# Mutating a minibinder against a Paenibacillus SPASM domain protein

The target is a SPASM domain-containing protein from Paenibacillus, possibly a single domain of it. The site consists of a strand and its neighbouring loops, nearby helical residues, and the C-terminal tail.

Target sequence: MVVHFESLLQAKKYGEARQISNILKYLKMIHSSSKRDYFCGAVSHMLAVDVHGNLYPCQRFVNEKDYSLGNVMEGMDVRKESSLLSEMRLEKRTVCGECWAKNLCGGGCPQENMVLSGSINEPVDRYCNFTRSAIMDCMKLYLRLTKEDKKNLFSAKRQREQLLEDVSFDN

Starting binder, 68 residues: QTHLVIRLRGRGKSIRKVIDKSQPVFRRFVEAMRSGDTPELKSLVAKLHRALNDDDDDDDDIQVFLVR

In silico complex, binder last:
């Protein structure tokens, strides 16, 4: 993916390059020196609601009964919301404290961790090895970005365009 | 399986308060999801989005979308 992303930059196809969202995300975080306390906005900024009104941290957790946050008809389970949000912090991951990539990686998706290892806080080695390699490739790519590339990838106008990316309210 | 996703953009709103204030609309949503009433679902998505984003002084935005 990094090789393809770089070829698009060399061809000045910035719109197409921006569609490779995982690479763009790492480049943006490297550019802004961002750090993460969470992998994603599950619980705090995102919920999913099933056909019975049950609430979940995100769509990946739908039908995971142990992670239900209540029901829309009865309200959020405030204690479980608080507890789960605390448990999803990067600092709670079992192996990430000494990982050089932790603040760019964010500790992996809690739902994927849970499915693969049995714990939201335990990413598996295959994920960690792949993700470190991907982040390293993005760091090396960042060092090769031209001023033109940085302008076209990281401008405030591009942030607005990203927010307007098609989030369908129909079908 | 059909489900609804609610996502907050920004940092000013509490998703818990959003859920609590919108209970009647969510009841209709659940019923429409169970019955497969697509026109009602589209209408309710628009209504819920408007109701959740009616605070003009807040820079936050709330996205609501149906996943099938």
């Amino acid at each position: 993916m990094v090789v393809h992303f770089e070829s698009l930059l060399q061809a000045k196809k910035y719109g197409e390059a921006r569609q490779i969202s995982n690479i763009l995300k790492y480049l943006k975080m490297i550019h802004s020196s961002s750090k993460r306390d969470y992998f994603c906005g599950a619980v705090s900024h995102m919920l999913a609601v099933d056909v019975h009104g049950n609430l979940y941290p995100c769509q990946r957790f739908v039908n995971e009964k142990d992670y239900s946050l209540g029901n829309v008809m009865e309200g959020m389970d405030v204690r479980k919301e608080s507890s789960l949000l605390s448990e999803m912090r990067l600092e709670k991951r079992t192996v990430c404290g000494e990982c050089w990539a932790k603040n760019l990686c964010g500790g992996g998706c809690p739902q994927e961790n849970m499915v693969l290892s049995g714990s939201i806080n335990e990413p598996v080695d295959r994920y960690c090895n792949f993700t470190r390699s991907a982040i390293m490739d993005c760091m090396k790519l960042y060092l090769r970005l031209t001023k033109e590339d940085k302008k076209n990838l990281f401008s405030a106008k591009r942030q607005r365009e990203q927010l307007l990316e098609d989030v369908s309210f129909d079908n | 399986q059909t489900h609804l996703v609610i996502r907050l953009r920004g940092r000013g709103k509490s998703i818990r308060k959003v859920i609590d204030k919108s209970q009647p609309v969510f009841r209709r949503f659940v019923e429409a999801m169970r019955s497969g009433d697509t026109p009602e679902l589209k209408s309710l998505v628009a209504k819920l989005h408007r109701a959740l984003n009616d605070d003009d002084d807040d820079d936050d935005d709330i996205q609501v979308f149906l996943v099938r």

Every structure and binding effect described here is inferred by computation, and none is measured. The binder's first strand pairs with the target's backbone at H45, L47 and V49, while its first helix lies across the adjoining surface. Each step mutates the incumbent, the best design so far, and is compared with it. Mutated residues are always the binder's, and the residues they touch are the target's.

Step 1. The binder receives L8R+R27F. L8, in the first strand, rests against H45 and shares a backbone hydrogen bond with it; R27, in the first helix, lies against M73. The predicted outcome for binding is essentially no change, so the incumbent stays. R8 adds hydrogen bonds to H45 and the S44 backbone, and F27 still meets M73, but binder I19 loses L47 and L55. Gains and losses may cancel.

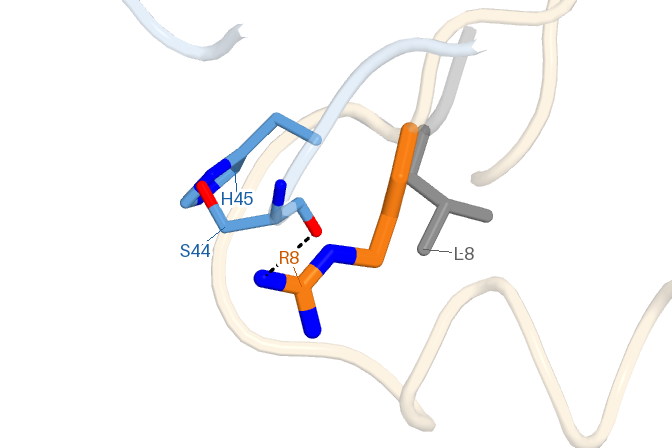
L8R beside target S44 and H45, with the old side chain gray, the new one orange and target residues blue. Here and below, any dashes link polar atoms that lie close in one sampled model; the text counts only contacts that most of the models share.

Step 2. L8R is made alone, at the same strand position against H45. The predicted effect is that binding gets stronger, and this variant becomes the incumbent. R8 keeps leucine's contacts and adds a hydrogen bond to H45, while binder V5 gains M46 and I19 loses L55. Arginine probably suits this spot because its long stem can pack while its tip donates hydrogen bonds. By comparison, R27F seems to have cancelled the benefit in step 1.

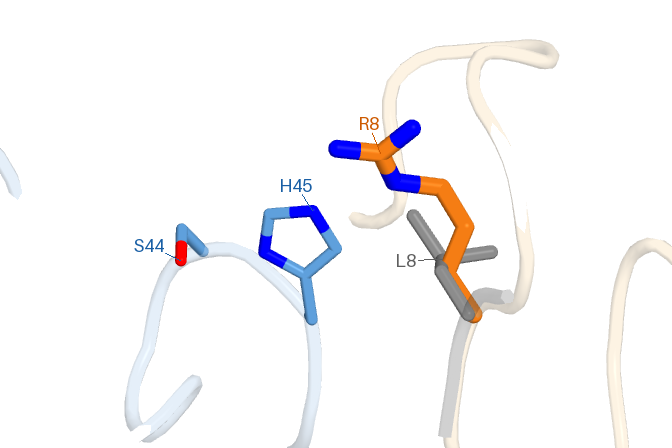
L8R beside target S44 and H45.

Step 3. H3R+I6E alters the first strand, where H3 leans on Q59 and V62, and I6 pairs with the backbone of L47. The predicted hold on the target is far looser, and the incumbent stays. The variant has no reliable modelled placement, so its contacts are unknown. A charge beside the nonpolar L47 could disrupt the strand pairing, but H3R could also be responsible.

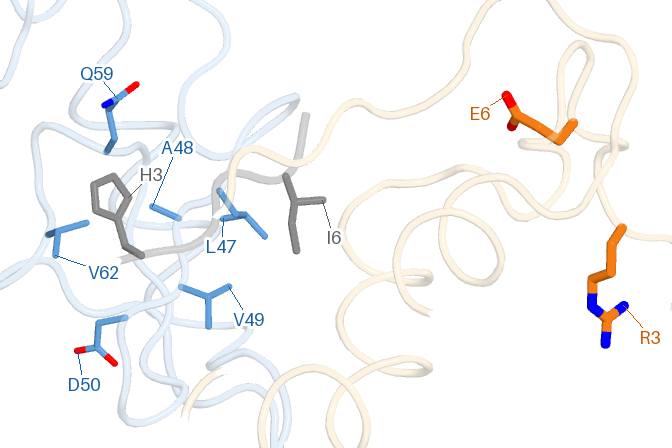
H3R+I6E laid onto the incumbent's pose, near target L47, V49, Q59 and V62.

Step 4. F26V+R27Y+M33L changes the first helix, where the old residues touch V72, M73 and V51, respectively. This form is predicted to grip the target less tightly and is dropped. Each replacement keeps its partner; binder Q23 gains a hydrogen bond to the V72 backbone, and V5 loses Q59. Valine and leucine may fill the space less well than the longer originals, though no mutation is isolated.

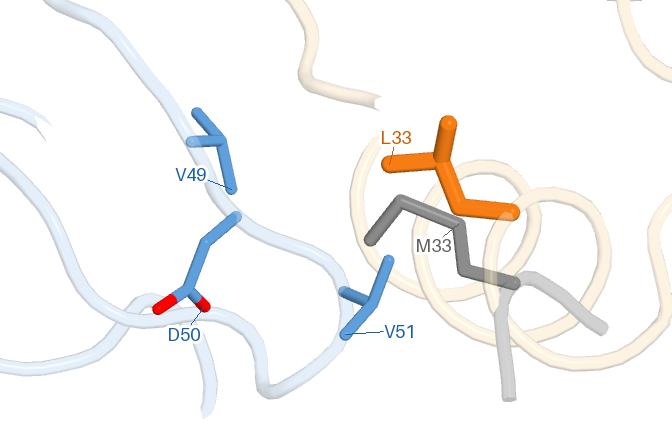
M33L beside target V49, D50 and V51.

Step 5. R16F+V30R also falls in the first helix. R16 lies along M76 and V78 and forms a salt bridge with E81, and V30 touches H52. The variant is predicted to be much the weaker binder and is dropped. F16 spreads over V43, L47, L69, M76 and E81, and R30 reaches V51 as well as H52. However, the salt bridge is gone and binder R8 no longer packs against H45. Broader contact plausibly fails to replace a matched charge pair, though V30R may contribute.

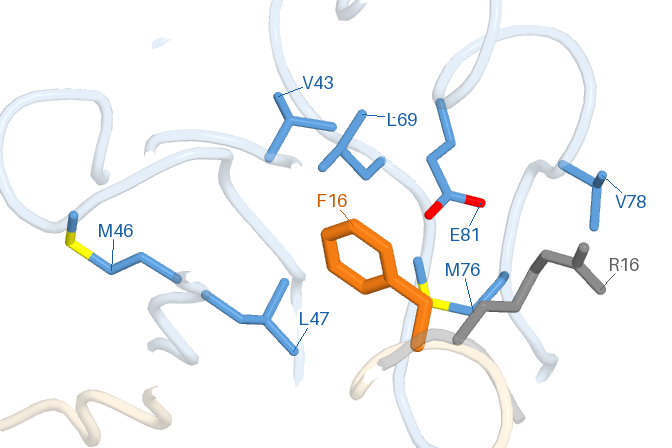
R16F among target V43, L47, L69, M76, V78 and E81.

Step 6. L4M+R8A replaces two first-strand residues: L4, which meets V49 through both backbone and side chain, and R8, which does likewise with H45. The interface is expected to become weaker, so the incumbent stays. M4 preserves leucine's contacts, whereas A8 retains only the backbone bond. Losing the arginine is the likelier cause, given step 2, although binder V5 also loses Q59.

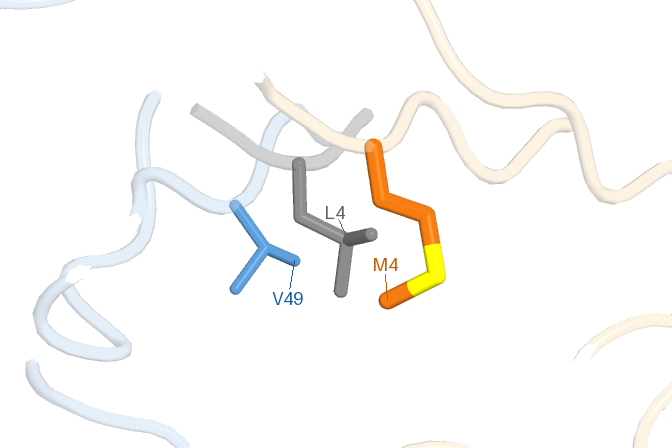
L4M beside target V49.

Step 7. V67F enlarges a second-strand residue that only grazes Q59. The predicted outcome for binding is no real change, and the incumbent stays. F67 still just brushes Q59, while binder T2 gains V51 and H3 loses Q59. The ring apparently finds no pocket to fill.

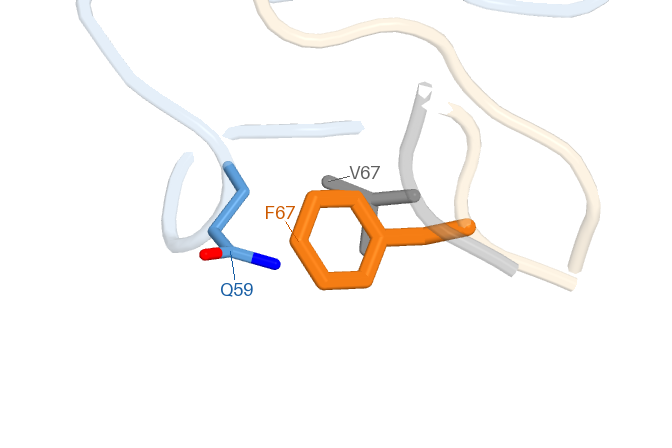
V67F near target Q59.

Step 8. In L4G+Q23E, the first position is the strand residue against V49; the second, in the first helix, touches M73 and hydrogen-bonds to its backbone. The predicted effect is that binding gets weaker, and the pair is dropped. G4 keeps only the backbone pairing, and E23 touches M73 without the hydrogen bond. Glycine offers no side chain to pack, and glutamate lacks glutamine's donor group. Either loss could outweigh the new contacts that binder I15, I19 and V30 make.

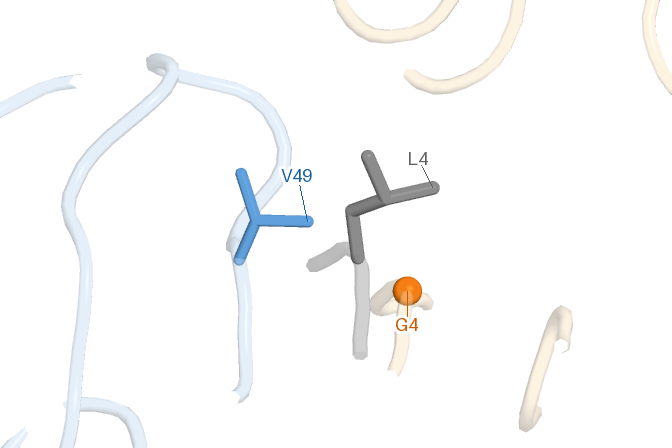
L4G beside target V49.

Step 9. R8A+I19V+R34K changes the H45 partner and two first-helix residues. Here I19 lightly touches L47, L55 and V72, and R34 hydrogen-bonds to H52. The modelled hold is looser, so the incumbent stays. A8 still touches H45 and pairs with its backbone but loses the additional hydrogen bond. V19 settles against L55, and K34 only skims V51 and H52. The lost hydrogen bonds are plausible causes, consistent with step 6.

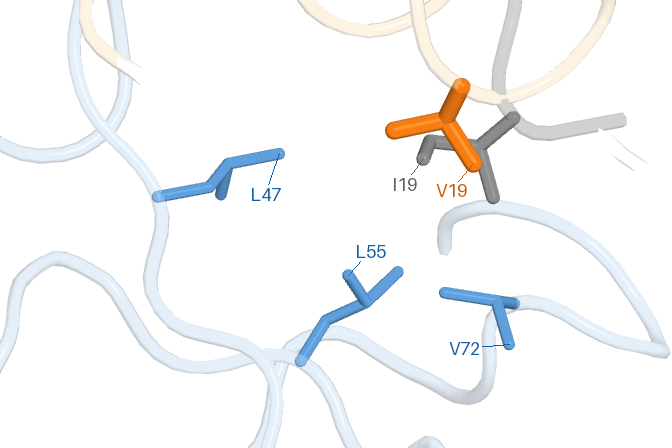
I19V near target L47, L55 and V72.

Step 10. K42R+D57P alters the second helix and the acidic loop after it, where neither residue has a lasting contact with the target. This form is predicted to grip more tightly and becomes the incumbent, carrying both mutations along with L8R. Neither new residue engages the target, so contacts do not explain the gain. Proline might stiffen the loop, but the two effects cannot be separated.

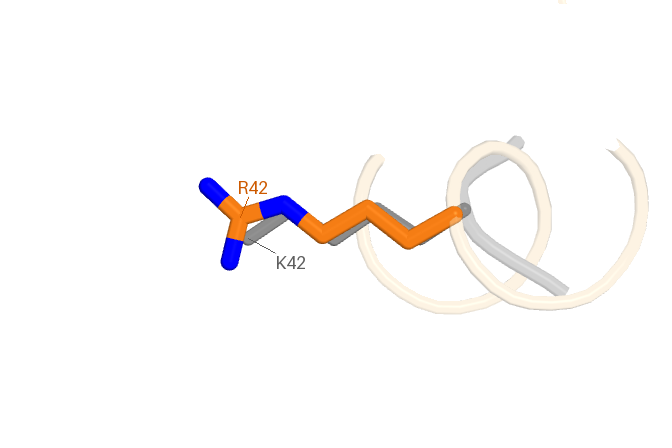
K42R, with no target residue close enough to be drawn.

Step 11. R7E+S14N+H49L spans the first strand, a loop and the second helix. R7 brushes H45, M46 and V167, while S14 and H49 have no consistent partner. The variant is predicted to be much the weaker binder and is dropped. E7 rests on M46, L49 reaches F169, N14 stays clear, and binder V5 loses M46. The charge reversal is one suspect, but this combination cannot establish that.

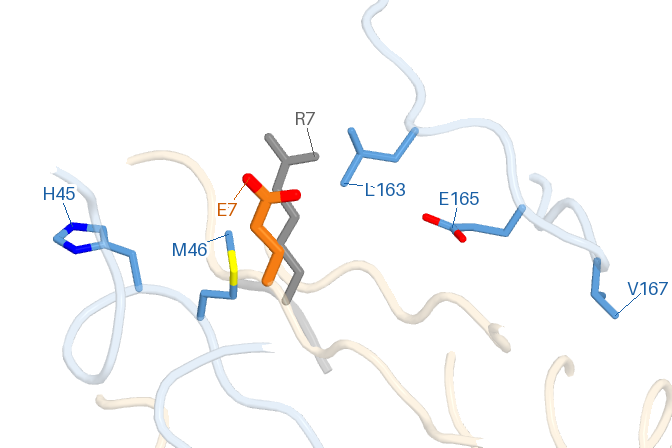
R7E near target H45, M46, L163, E165 and V167.

Step 12. R7E+L66V pairs the same reversal, beside H45, M46 and V167, with a change at a second-strand residue that has no regular target contact. The interface is expected to become far weaker, and the incumbent stays. No dependable bound arrangement emerges. Suspicion falls on R7E, shared with step 11, although L66V could disturb the binder's fold.

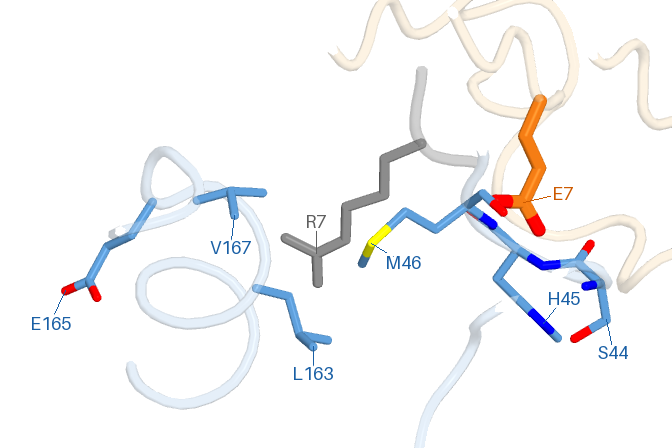
R7E laid onto the incumbent's pose, near target H45, M46, E165 and V167.

Step 13. D58P changes the loop residue next to P57; D58 makes no sustained contact with the target. The predicted outcome for binding is a steep decline, and the mutation is dropped. The model cannot place the variant with confidence, and contacts offer no explanation. Consecutive prolines may force the loop into an unsuitable shape.

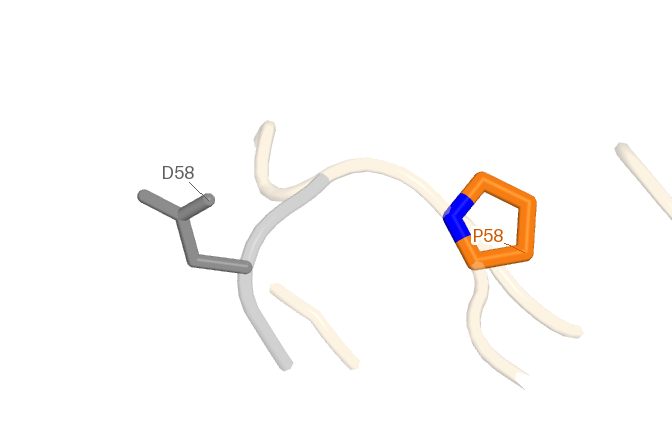
D58P laid onto the incumbent's pose, with no target residue close enough to be drawn.

Step 14. R7E is made alone, replacing the arginine that skims H45, M46 and V167. The computed effect is that binding gets far weaker, so the incumbent stays. The placement is again uncertain. This mutation is sufficient for a large predicted loss, which fits steps 11 and 12. Target E165 lies nearby, so glutamate may turn an attraction into repulsion. A light contact can evidently mark an important position.

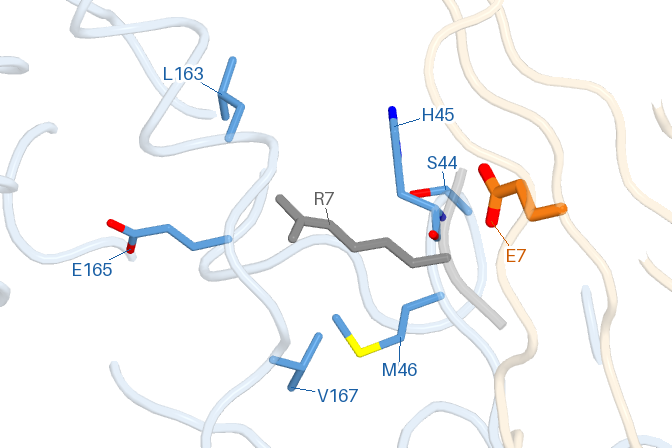
R7E laid onto the incumbent's pose, near target H45, M46, E165 and V167.

Step 15. D20S+R34A+Q63A shortens three side chains. In the first helix, D20 grazes G75 and M76, and R34 now rests on V51; in the second strand, Q63 grazes L164. The predicted hold is about as it was, and the incumbent stays. All three positions lose touch with the target, while binder Q23 gains contact with M73 and a hydrogen bond to its backbone. The lost contacts seem dispensable or compensated, which makes R34K a less likely culprit in step 9.

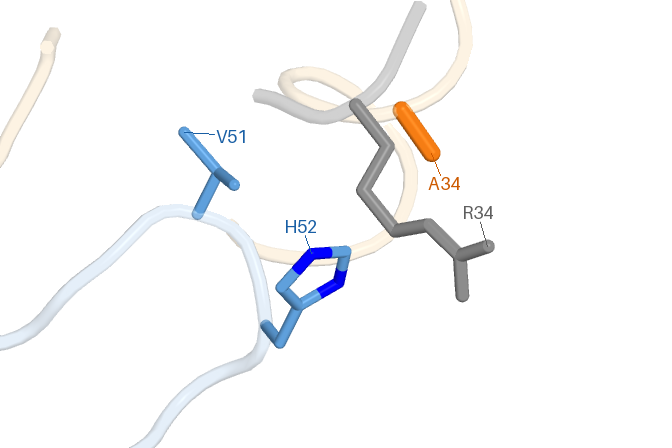
R34A near target V51 and H52.

Step 16. H49L is made alone, at the second-helix position with no consistent target partner. This form is predicted to grip much less tightly and is dropped. L49 makes no lasting contact either, but the binder shifts on the target. Histidine may help maintain the binder's shape or orientation, though the contacts do not show how. Step 11 therefore contained two individually unfavorable mutations.

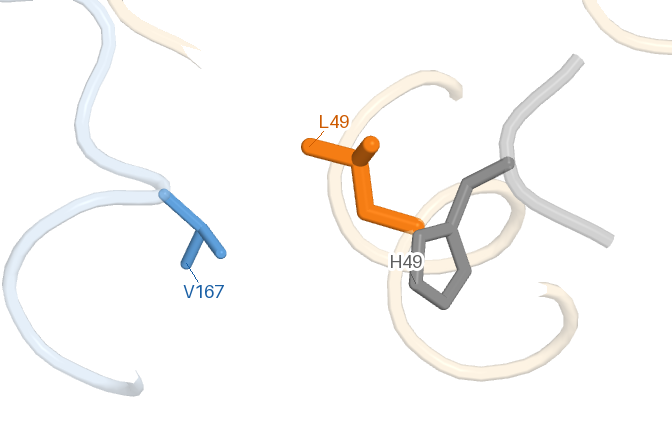
H49L near target V167.

Step 17. R9N+R34Y+V67W changes R9 in the first strand, which touches L164; R34, which touches V51; and V67, which in this incumbent touches F169. The variant is expected to be much the weaker binder, so the incumbent stays. N9 loses its partner, Y34 only brushes V51 and H52, and W67 meets Q59 and S168 instead of F169. A poorer fit to the target's tail is plausible. Earlier variants tolerate R34A and V67F, which points tentatively to R9N, but tyrosine and tryptophan could bring problems of their own.

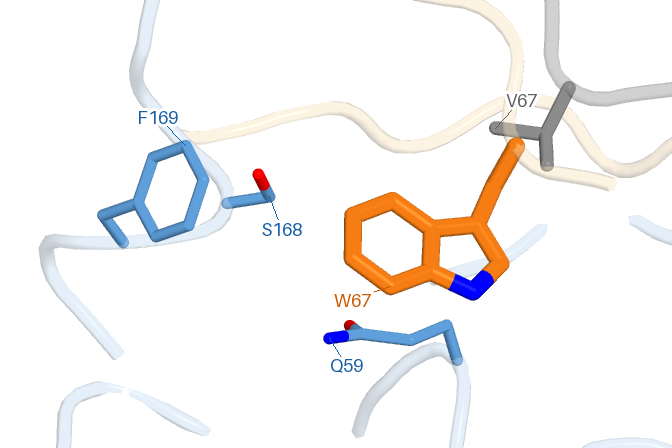
V67W near target Q59, S168 and F169.

Step 18. I15L+L52M+D61T changes a first-helix residue lying on M46 and L47, plus second-helix and loop residues with no regular target contact. The interface is expected to become stronger, and this variant becomes the incumbent. L15 adds H45 to its partners, and binder I19 settles onto L47 and L55; M52 and T61 remain out of contact. Leucine's different branching may seat the helix better, although the other two mutations could contribute.

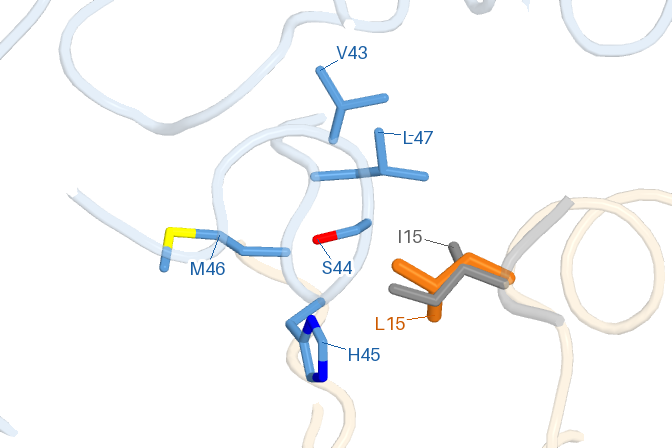
I15L beside target H45, M46 and L47.

The best design overall is this last incumbent, L8R+I15L+K42R+L52M+D57P+D61T. It is predicted to bind far better than the starting design, and its interface is modelled with confidence.

Final binder: QTHLVIRRRGRGKSLRKVIDKSQPVFRRFVEAMRSGDTPELRSLVAKLHRAMNDDDPDDDTIQVFLVR

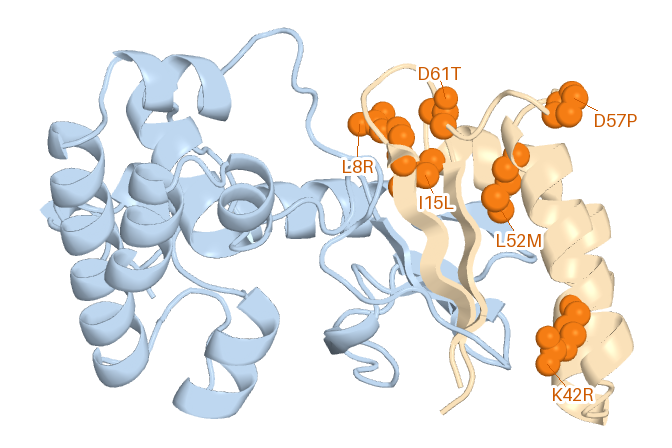
The final complex, with the target pale blue, the binder pale orange and side chains that differ from the start as orange spheres.

The predictions favor a binder whose first strand pairs with target H45, L47 and V49 through positions 8, 6 and 4. Arginine at 8 has the clearest support, combining packing with hydrogen bonds around S44 and H45. Arginine at 7 is strongly preferred to glutamate, probably because of the target's acidic tail. Evidence from combined mutations also supports keeping H3 against Q59 and V62, L4 against V49, and a nonpolar residue at 6.

Along the first helix, the favored design places nonpolar side chains on the target: L15 on H45, M46 and L47; I19 on L47, L55 and V72; F26 on V72; V30 on H52; and M33 on D50 and V51. Binder R16 supplies a positive charge for target E81, R27 lies along M73, and F65 meets F169 in the tail. Binder positions 20, 34 and 63 appear to accept small residues.

The predictions argue against R7E, H49L and a proline at 58 beside P57, each of which causes a large computed loss alone. They also give no reward for aromatic substitutions at 16, 27, 34 or 67 in the variants tried, and they favor checking the binder's second helix and acidic loop as carefully as the residues that touch the target.